Editing a nanobody against a Brevundimonas response regulator

A phenylalanine at the start of a helix stands out among the aspartates and small hydrophobic residues of this site on a Brevundimonas response regulator. All structures here are computed, and every verdict on binding comes from prediction rather than measurement.

Target: MDLTTLPLTTSSAERWAGPCDGTSRRAELPWSLDVLAVDDDAADTALIMEILRRHPRVRDVISSLTPEDALYRLAKRGFHPNLVLLDLNMPKVNGFTFLKALRQVPWLRRTPVVMLTTSRHPHDLERAHETDIMRYMVKPDSFDEMELRINGVIRQLVVRS

Starting nanobody: QVQLQESGGGLVQPGGSLRLSCAASGSSFSDLTFGWYRQDPGKGRELVALISSRGRTLYAGSVKGRFTISRDNAKNTVYLEMSSLKPEDTAVYYCNAIEFDGGRLGKHFWGQGTQVTVSS

Co-folded model of the target and the binder:
């Protein structure tokens, strides 16, 4: 199995727009992800977006660099994510505070939330165990490890469905 | 709108070191995310390292511990310090700038590339 972990120059739009997606209109796939990524670090966001755009289970990905932008995008018609990747340490509003707001959106009450964050602080881990999230994951500094962890989340979601 | 010029490539022996530089002009340097990519003949470009406007760095597993990306906002320059070079590091290295505003797309800007050759 060739896990293409390094080439990020291949256009994700070509994967979505190619002739082979004639089957996409019929939705022959049993399940597809619409992902919201909320992360204030633009390098992490860029990598996460590239990994997600390449994944065959991912239909749509929207990112927000701030919680305010994320809420604005969630208020727009036509985007109901079924997975949220959420950074904990954001300048104005931390991820736990944002999660509380997120759960006030009616169609997101049950949506899986994964915290993907640089924090290894024991207090954050303990608080995460008391919070309605699917998983708490520490961000690696390696592209390969980041892709492995994100792919693992998606596999877990497929098993649950 | 953003122009990038790489320099510092060359021929080096295995185990040697090089420092690549990427001079940026045009748009505001301090707001951009930068990356280094490399490309072997006949292959696609491989992402090597990223640095965000706030200094967060990320590396390919094959170079982590050997390469260091950094930025100097005062000089509008991004660096790739390369050490313990191996023959498989031989490639054309490209500087990349990303103007990321969230949403579905980022705008990418590319330099012309600089050749790095590692051979005995």
């Amino acid at each position: 199995m060739d896990l293409t972990t390094l080439p990020l120059t291949t256009s994700s739009a070509e994967r979505w727009a190619g002739p082979c997606d004639g089957t996409s209109r019929r939705a022959e796939l049993p399940w597809s992800l619409d992902v919201l990524a909320v992360d204030d670090d633009a390098a992490d966001t860029a990598l996460i977006m590239e990994i997600l755009r390449r994944h065959p289970r991912v239909r749509d990905v929207i990112s927000s660099l701030t919680p305010e932008d994320a809420l604005y995008r969630l208020a727009k018609r036509g985007f109901h994510p079924n997975l949220v990747l959420l950074d904990l340490n954001m300048p104005k509003v931390n991820g736990f505070t944002f999660l509380k707001a997120l759960r006030q959106v009616p169609w997101l009450r049950r949506t899986p939330v994964v915290m993907l964050t640089t924090s290894r602080h024991p207090h954050d881990l303990e608080r995460a165990h008391e919070t309605d999230i699917m998983r708490y994951m520490v961000k690696p500094d390696s592209f390969d490890e980041m892709e492995l962890r994100i792919n693992g989340v998606i596999r877990q979601l497929v098993v649950r469905s | 709108q953003v122009q990038l010029q790489e320099s510092g490539g060359g021929l080096v022996q295995p185990g040697g070191s090089l420092r690549l530089s990427c001079a940026a002009s045009g748009s505001s340097f301090s707001d951009l995310t930068f990356g280094w990519y490399r490309q072997d003949p006949g292959k696609g470009r491989e992402l090597v390292a990223l640095i965000s406007s706030r200094g967060r760095t990320l590396y390919a597993g094959s170079v982590k511990g050997r390469f260091t990306i950094s930025r100097d906002n005062a000089k509008n320059t991004v660096y790739l310090e390369m050490s313990s070079l191996k023959p498989e590091d031989t490639a054309v290295y490209y500087c990349n700038a990303i103007e990321f505003d969230g949403g579905r797309l980022g705008k990418h800007f590319w330099g012309q590339g600089t050749q790095v050759t590692v051979s005995s």

Numbering runs sequentially along each chain, not by an antibody scheme. Initially, binder L47, L50, L58 and A60 surround that phenylalanine, target F143, while CDR2 also meets target D40, D41 and D44. Each mutant is made from the parent sequence, the best design so far, and compared with it.

Q: What does R104->L do in CDR3?

A: It is predicted to impair binding. The arginine pairs with target D60, rests against I62 and hydrogen-bonds through its backbone to R53. Leucine cannot form a salt bridge, which may be why the mutant has no reliable placement.

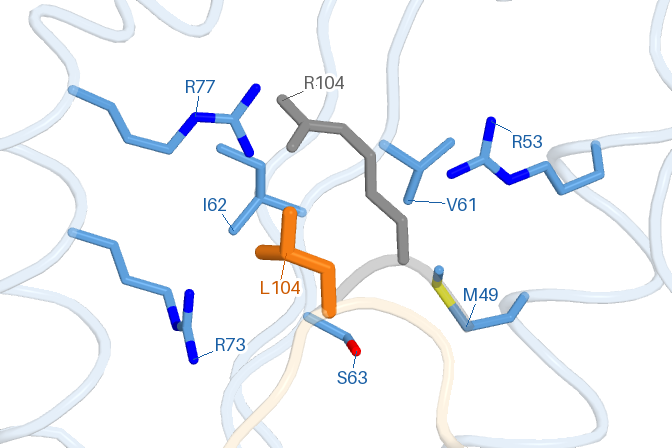
R104->L near target R53, I62 and S63, with the old side chain gray, the new orange and the target blue. The close-ups each come from a single predicted structure, whose polar contacts are dashed; the text counts only contacts that most of the models share.

Q: How does R104->E fare?

A: Predicted affinity rises, and this becomes the parent sequence. Glutamate trades the arginine's partners for salt bridges with target R73 and R77. Binder G102 gains a backbone hydrogen bond to target R73, while binder G103 loses its bond to target S63. Apparently either charge can find a partner here, with the basic patch the better match.

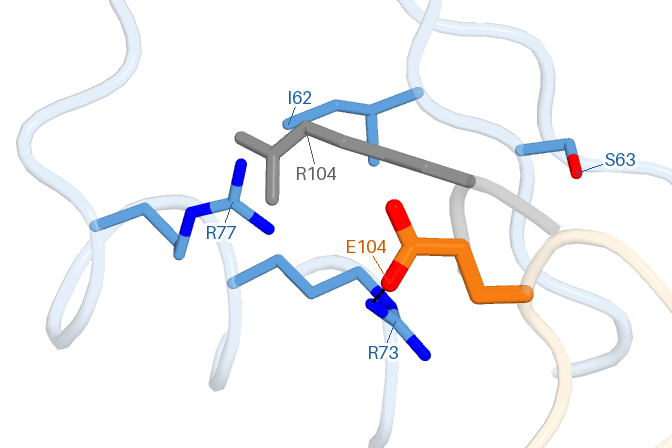
R104->E near target R73 and R77, with the old binder laid onto the new pose.

Q: What follows from R56->Q + Y59->N + L105->T?

A: The mutant is far less likely to bind, by the model, and cannot be docked with confidence. In the parent sequence, R56 pairs with target D44, the Y59 backbone bonds to target D141 and F143, and L105 leans on target R53. Losing the arginine's charge is a plausible cost, but no edit is isolated.

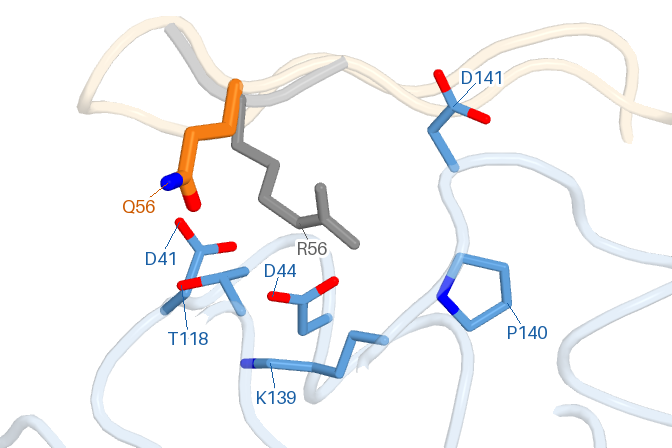
R56->Q on the earlier pose, near target D41, D44 and P140.

Q: And S52->G + R54->F + G103->T?

A: Predicted affinity falls sharply, with no dependable pose. Glycine lacks the hydroxyl that S52 offers target D41, and phenylalanine cannot replace the R54 salt bridge to target D40. Threonine might also crowd CDR3 where G103 skims target L65 and D69. Any of these could contribute.

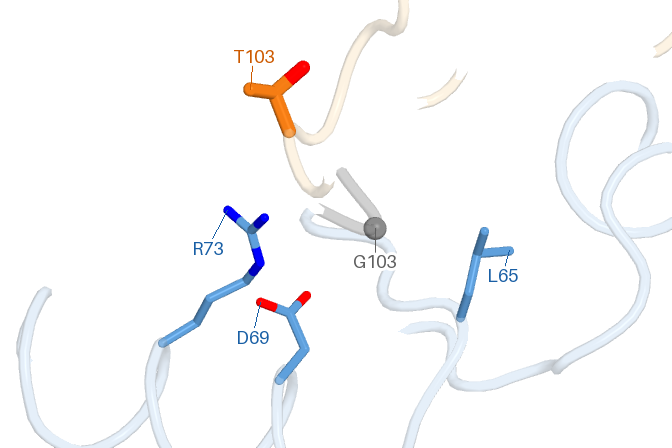
G103->T on the earlier pose, beside target L65, D69 and R73.

Q: What is the effect of T33->W + T57->N + F100->I?

A: Together they are predicted to impair binding severely, leaving the pose uncertain. Binder T33 sits against target A42 and A43, binder F100 covers target A42, T45 and L65, and binder T57 only grazes target D141. Tryptophan may be too bulky against the helix, and isoleucine may fit less well than a flat ring.

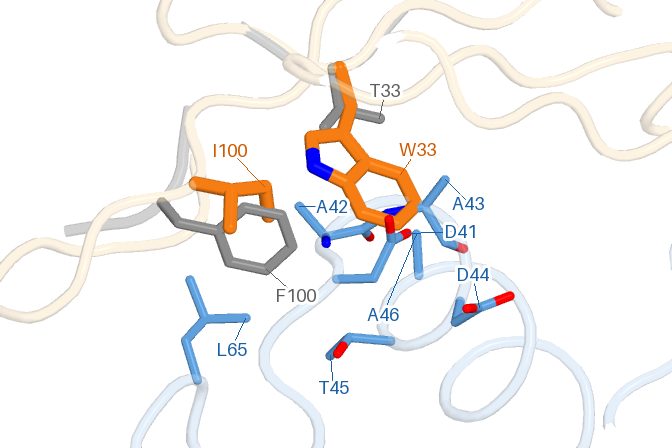
F100->I and T33->W on the earlier pose, with target A42, A43, T45 and L65.

Q: What happens with L58->R?

A: Binding becomes much less likely in the model, which settles on no convincing arrangement. The leucine nestles among target A43, L47, D141 and F143. Despite the nearby aspartate, this largely hydrophobic spot probably suits a long, charged side chain poorly.

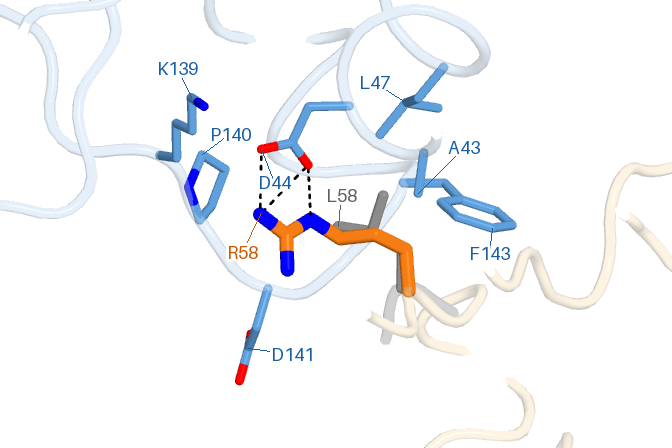
L58->R among target A43, L47, D141 and F143.

Q: How does R54->K + G102->F + L105->P compare?

A: It is predicted to improve binding, and all three edits carry forward. Lysine keeps the salt bridge to target D40, and the new ring lies against target E68, D69 and Y72. Proline gives up the leucine's contact with target R53 and just brushes R73. Binder L50 now reaches target A46 and the binder G103 backbone bonds to target D69, although binder E104 loses its bridge to target R73. The added aromatic surface may help, but the gain belongs to the set.

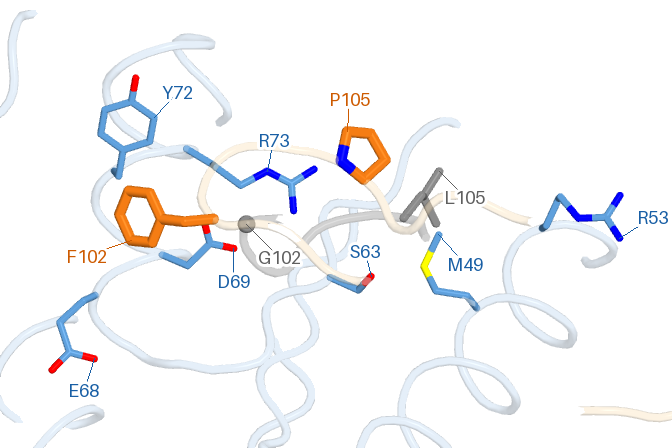
G102->F and L105->P with target R53, E68, D69, Y72 and R73.

Q: What does T33->R do in CDR1?

A: Predicted affinity drops steeply. Threonine fits against target A42 and A43, whereas arginine yields no trustworthy complex. As with the tryptophan-containing mutant, limited room is a reasonable inference.

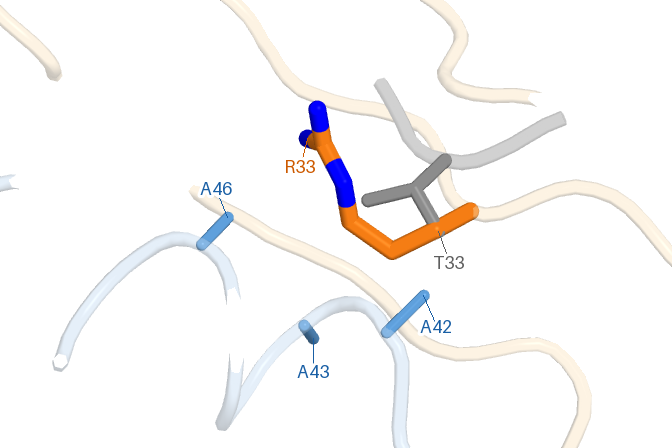
T33->R facing target A42, A43 and A46.

Q: What about R56->Y + I98->K + G103->D?

A: This mutant is modelled as far less likely to bind, and its position is unresolved. Tyrosine cannot keep the R56 salt bridges to target D44 and D141. Lysine brings charge to where I98 skims target A46, and aspartate may repel target D69, the partner of the G103 backbone. Their effects cannot be separated.

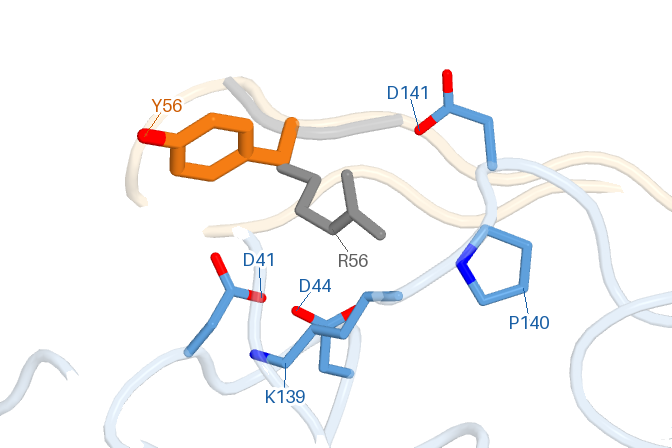
R56->Y on the earlier pose, near target D41, D44 and D141.

Q: What comes of I98->P?

A: A large fall in predicted affinity. Both residues make only glancing contact with target A46, yet the binder shifts: its S52 loses contact with target A43, and its F100 with target A42 and T45. Proline probably distorts the base of CDR3.

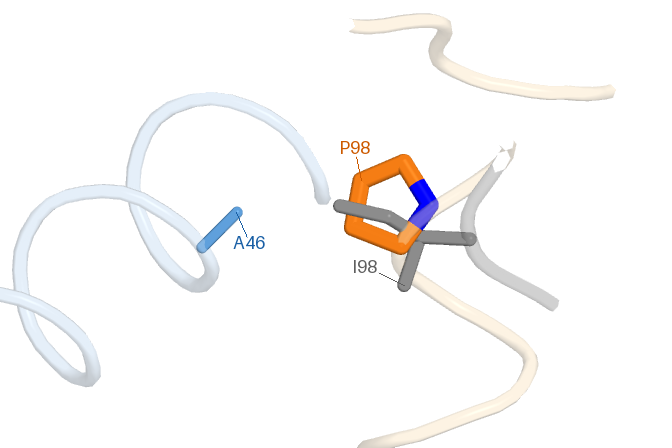
I98->P beside target A46.

Q: How does the model treat L50->F?

A: The edit is predicted to impair binding. Leucine touches target A43, A46, L47 and F143, while phenylalanine keeps only A46 and L47. A new hydrogen bond from binder Y37 to target E50 apparently fails to offset the poorer fit.

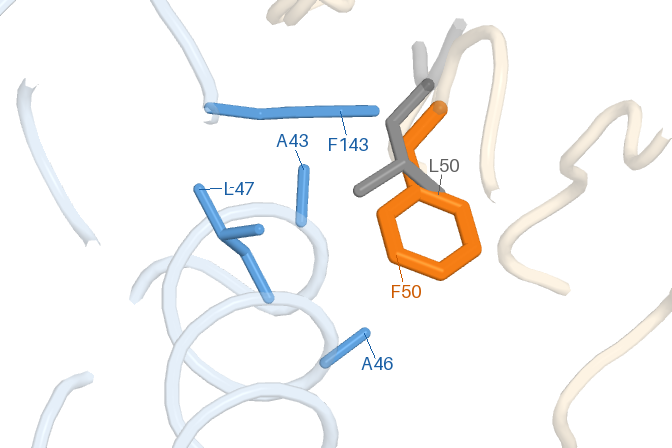
L50->F with target A43, A46, L47 and F143.

Q: Where does L50->T + R56->K + Y59->S lead?

A: To much weaker predicted binding, without a credible pose. Threonine offers target L47 and F143 less hydrophobic surface. Lysine retains the charge facing target D44 and D141 but lacks arginine's broad hydrogen-bonding group. Binder Y59 bonds to target F143 through its backbone, so any cost of serine may be indirect. No single culprit can be named.

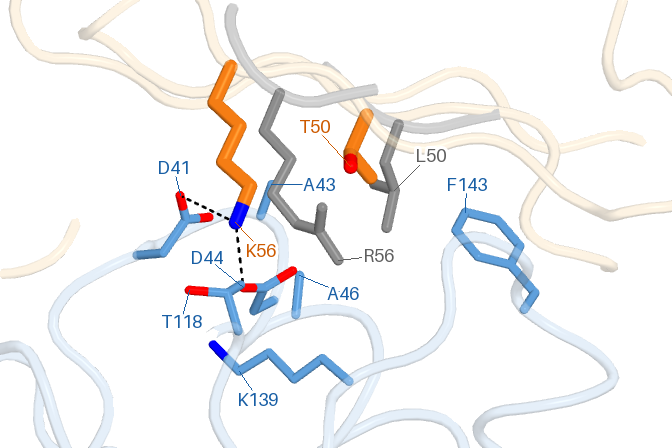
R56->K and L50->T near target D41, D44, A46 and F143.

Q: What is the result of F102->L?

A: Predicted affinity falls a long way. The ring spans target E68, D69 and Y72, but leucine reaches only D69, and binder L50 loses target A46. This single edit suggests that the broad aromatic face matters beyond hydrophobicity alone.

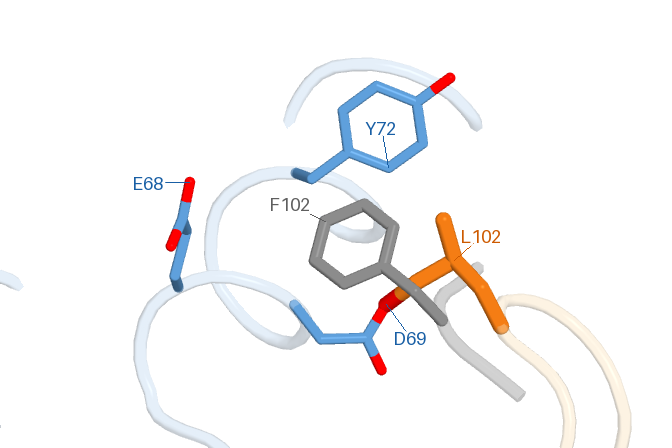
F102->L against target E68, D69 and Y72.

Q: And the same exchange nearby, F100->L?

A: It is predicted to impair binding greatly. Leucine still touches target A42, T45 and L65, but binder L50 loses target A46 and binder F102 loses target E68. The ring may hold the surrounding interface in position.

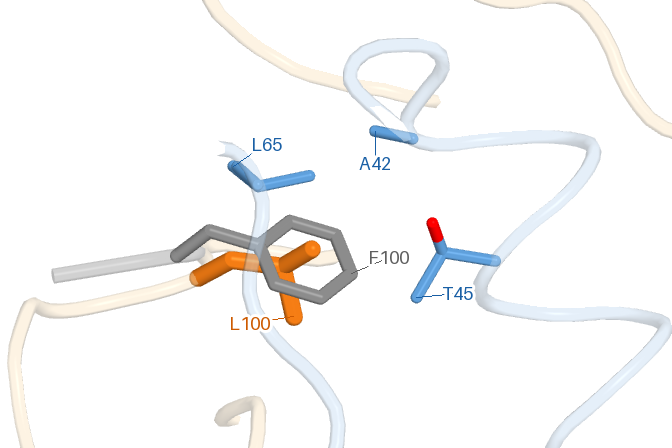
F100->L against target A42, T45 and L65.

Q: What does G55->L do in CDR2?

A: The mutant is more likely to bind, by the model, and becomes the parent sequence. Neither residue touches the target consistently, so the contacts do not explain the gain.

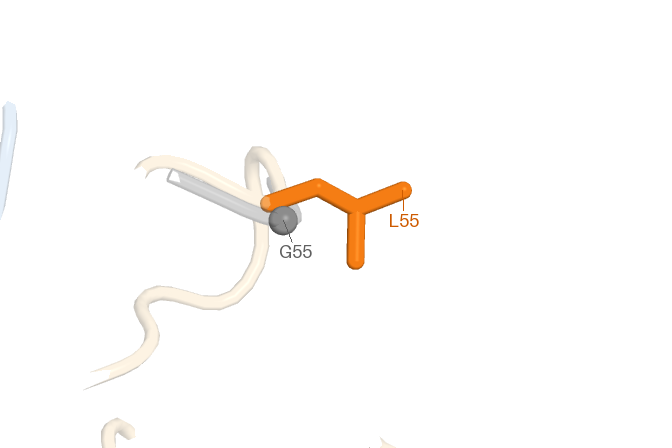
G55->L, with no target residue close enough to draw.

Q: How does P105->M turn out?

A: Predicted affinity falls. Proline brushes target R73, and methionine instead grazes M49 and R53. Meanwhile binder L50 loses target A46 and L47, and binder F102 loses target E68. Proline's rigidity may help shape this version of the loop.

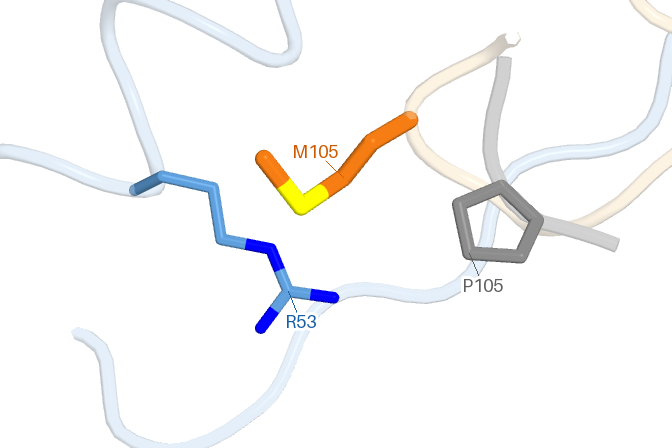
P105->M near target R53, with the old binder laid onto the new pose.

Q: What follows from S28->G?

A: Predicted binding is essentially unchanged, and the parent sequence keeps serine. This CDR1 position has no lasting target contact with either residue.

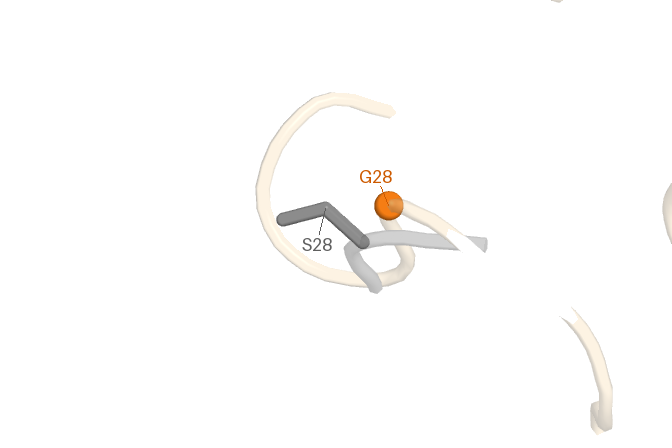
S28->G, with no target residue within drawing distance.

Q: What does R56->S do?

A: It makes binding far less likely, by the model. Arginine bridges to target D44 and D141 and bonds to the P140 backbone, whereas serine only hydrogen-bonds to target D41. Binder S52 and K54 also lose hydrogen bonds to target D41 and D40, respectively. Arginine's reach, charge and shape seem to organize this region, consistent with every combination that replaces it.

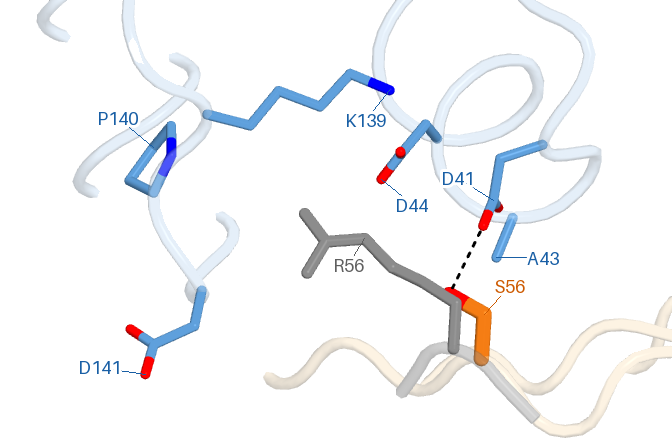
R56->S among target D41, D44, P140 and D141.

The best design carries R54->K + G55->L + G102->F + R104->E + L105->P. It is predicted to bind far better than the start, with a confidently modelled interface.

Final nanobody: QVQLQESGGGLVQPGGSLRLSCAASGSSFSDLTFGWYRQDPGKGRELVALISSKLRTLYAGSVKGRFTISRDNAKNTVYLEMSSLKPEDTAVYYCNAIEFDFGEPGKHFWGQGTQVTVSS

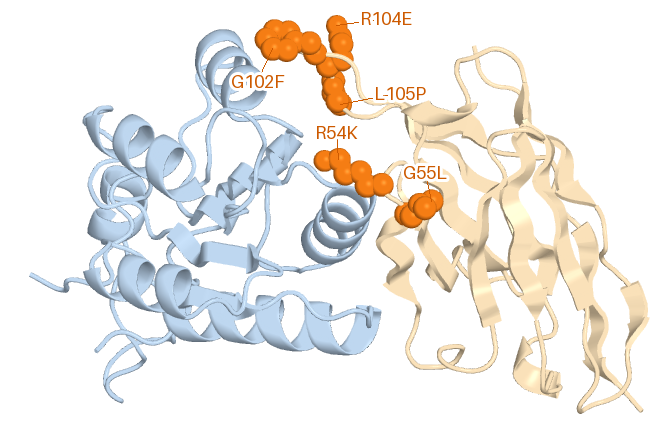
The final complex, target pale blue and binder pale orange, with side chains that differ from the start as orange spheres.

The predictions favor a CDR2 that matches both the acidic and hydrophobic parts of the site. That means arginine at binder position 56 for target D44 and D141, a positive charge at 54 for target D40, and probably serine at 52 for target D41. Binder leucines 50 and 58 fit against target A43, L47 and F143, beside the backbone hydrogen bonds of binder Y59.

In CDR3, they favor phenylalanine at 100 for target A42, T45 and L65, and at 102 for target E68, D69 and Y72. Glutamate is preferred at binder position 104, near the target's arginines, and proline over methionine at 105. Leucine at binder position 55 helps for reasons unseen. The predictions argue against bulk at binder positions 33 and 50, arginine at 58, proline at 98, and giving up R56 or the rings at 100 and 102.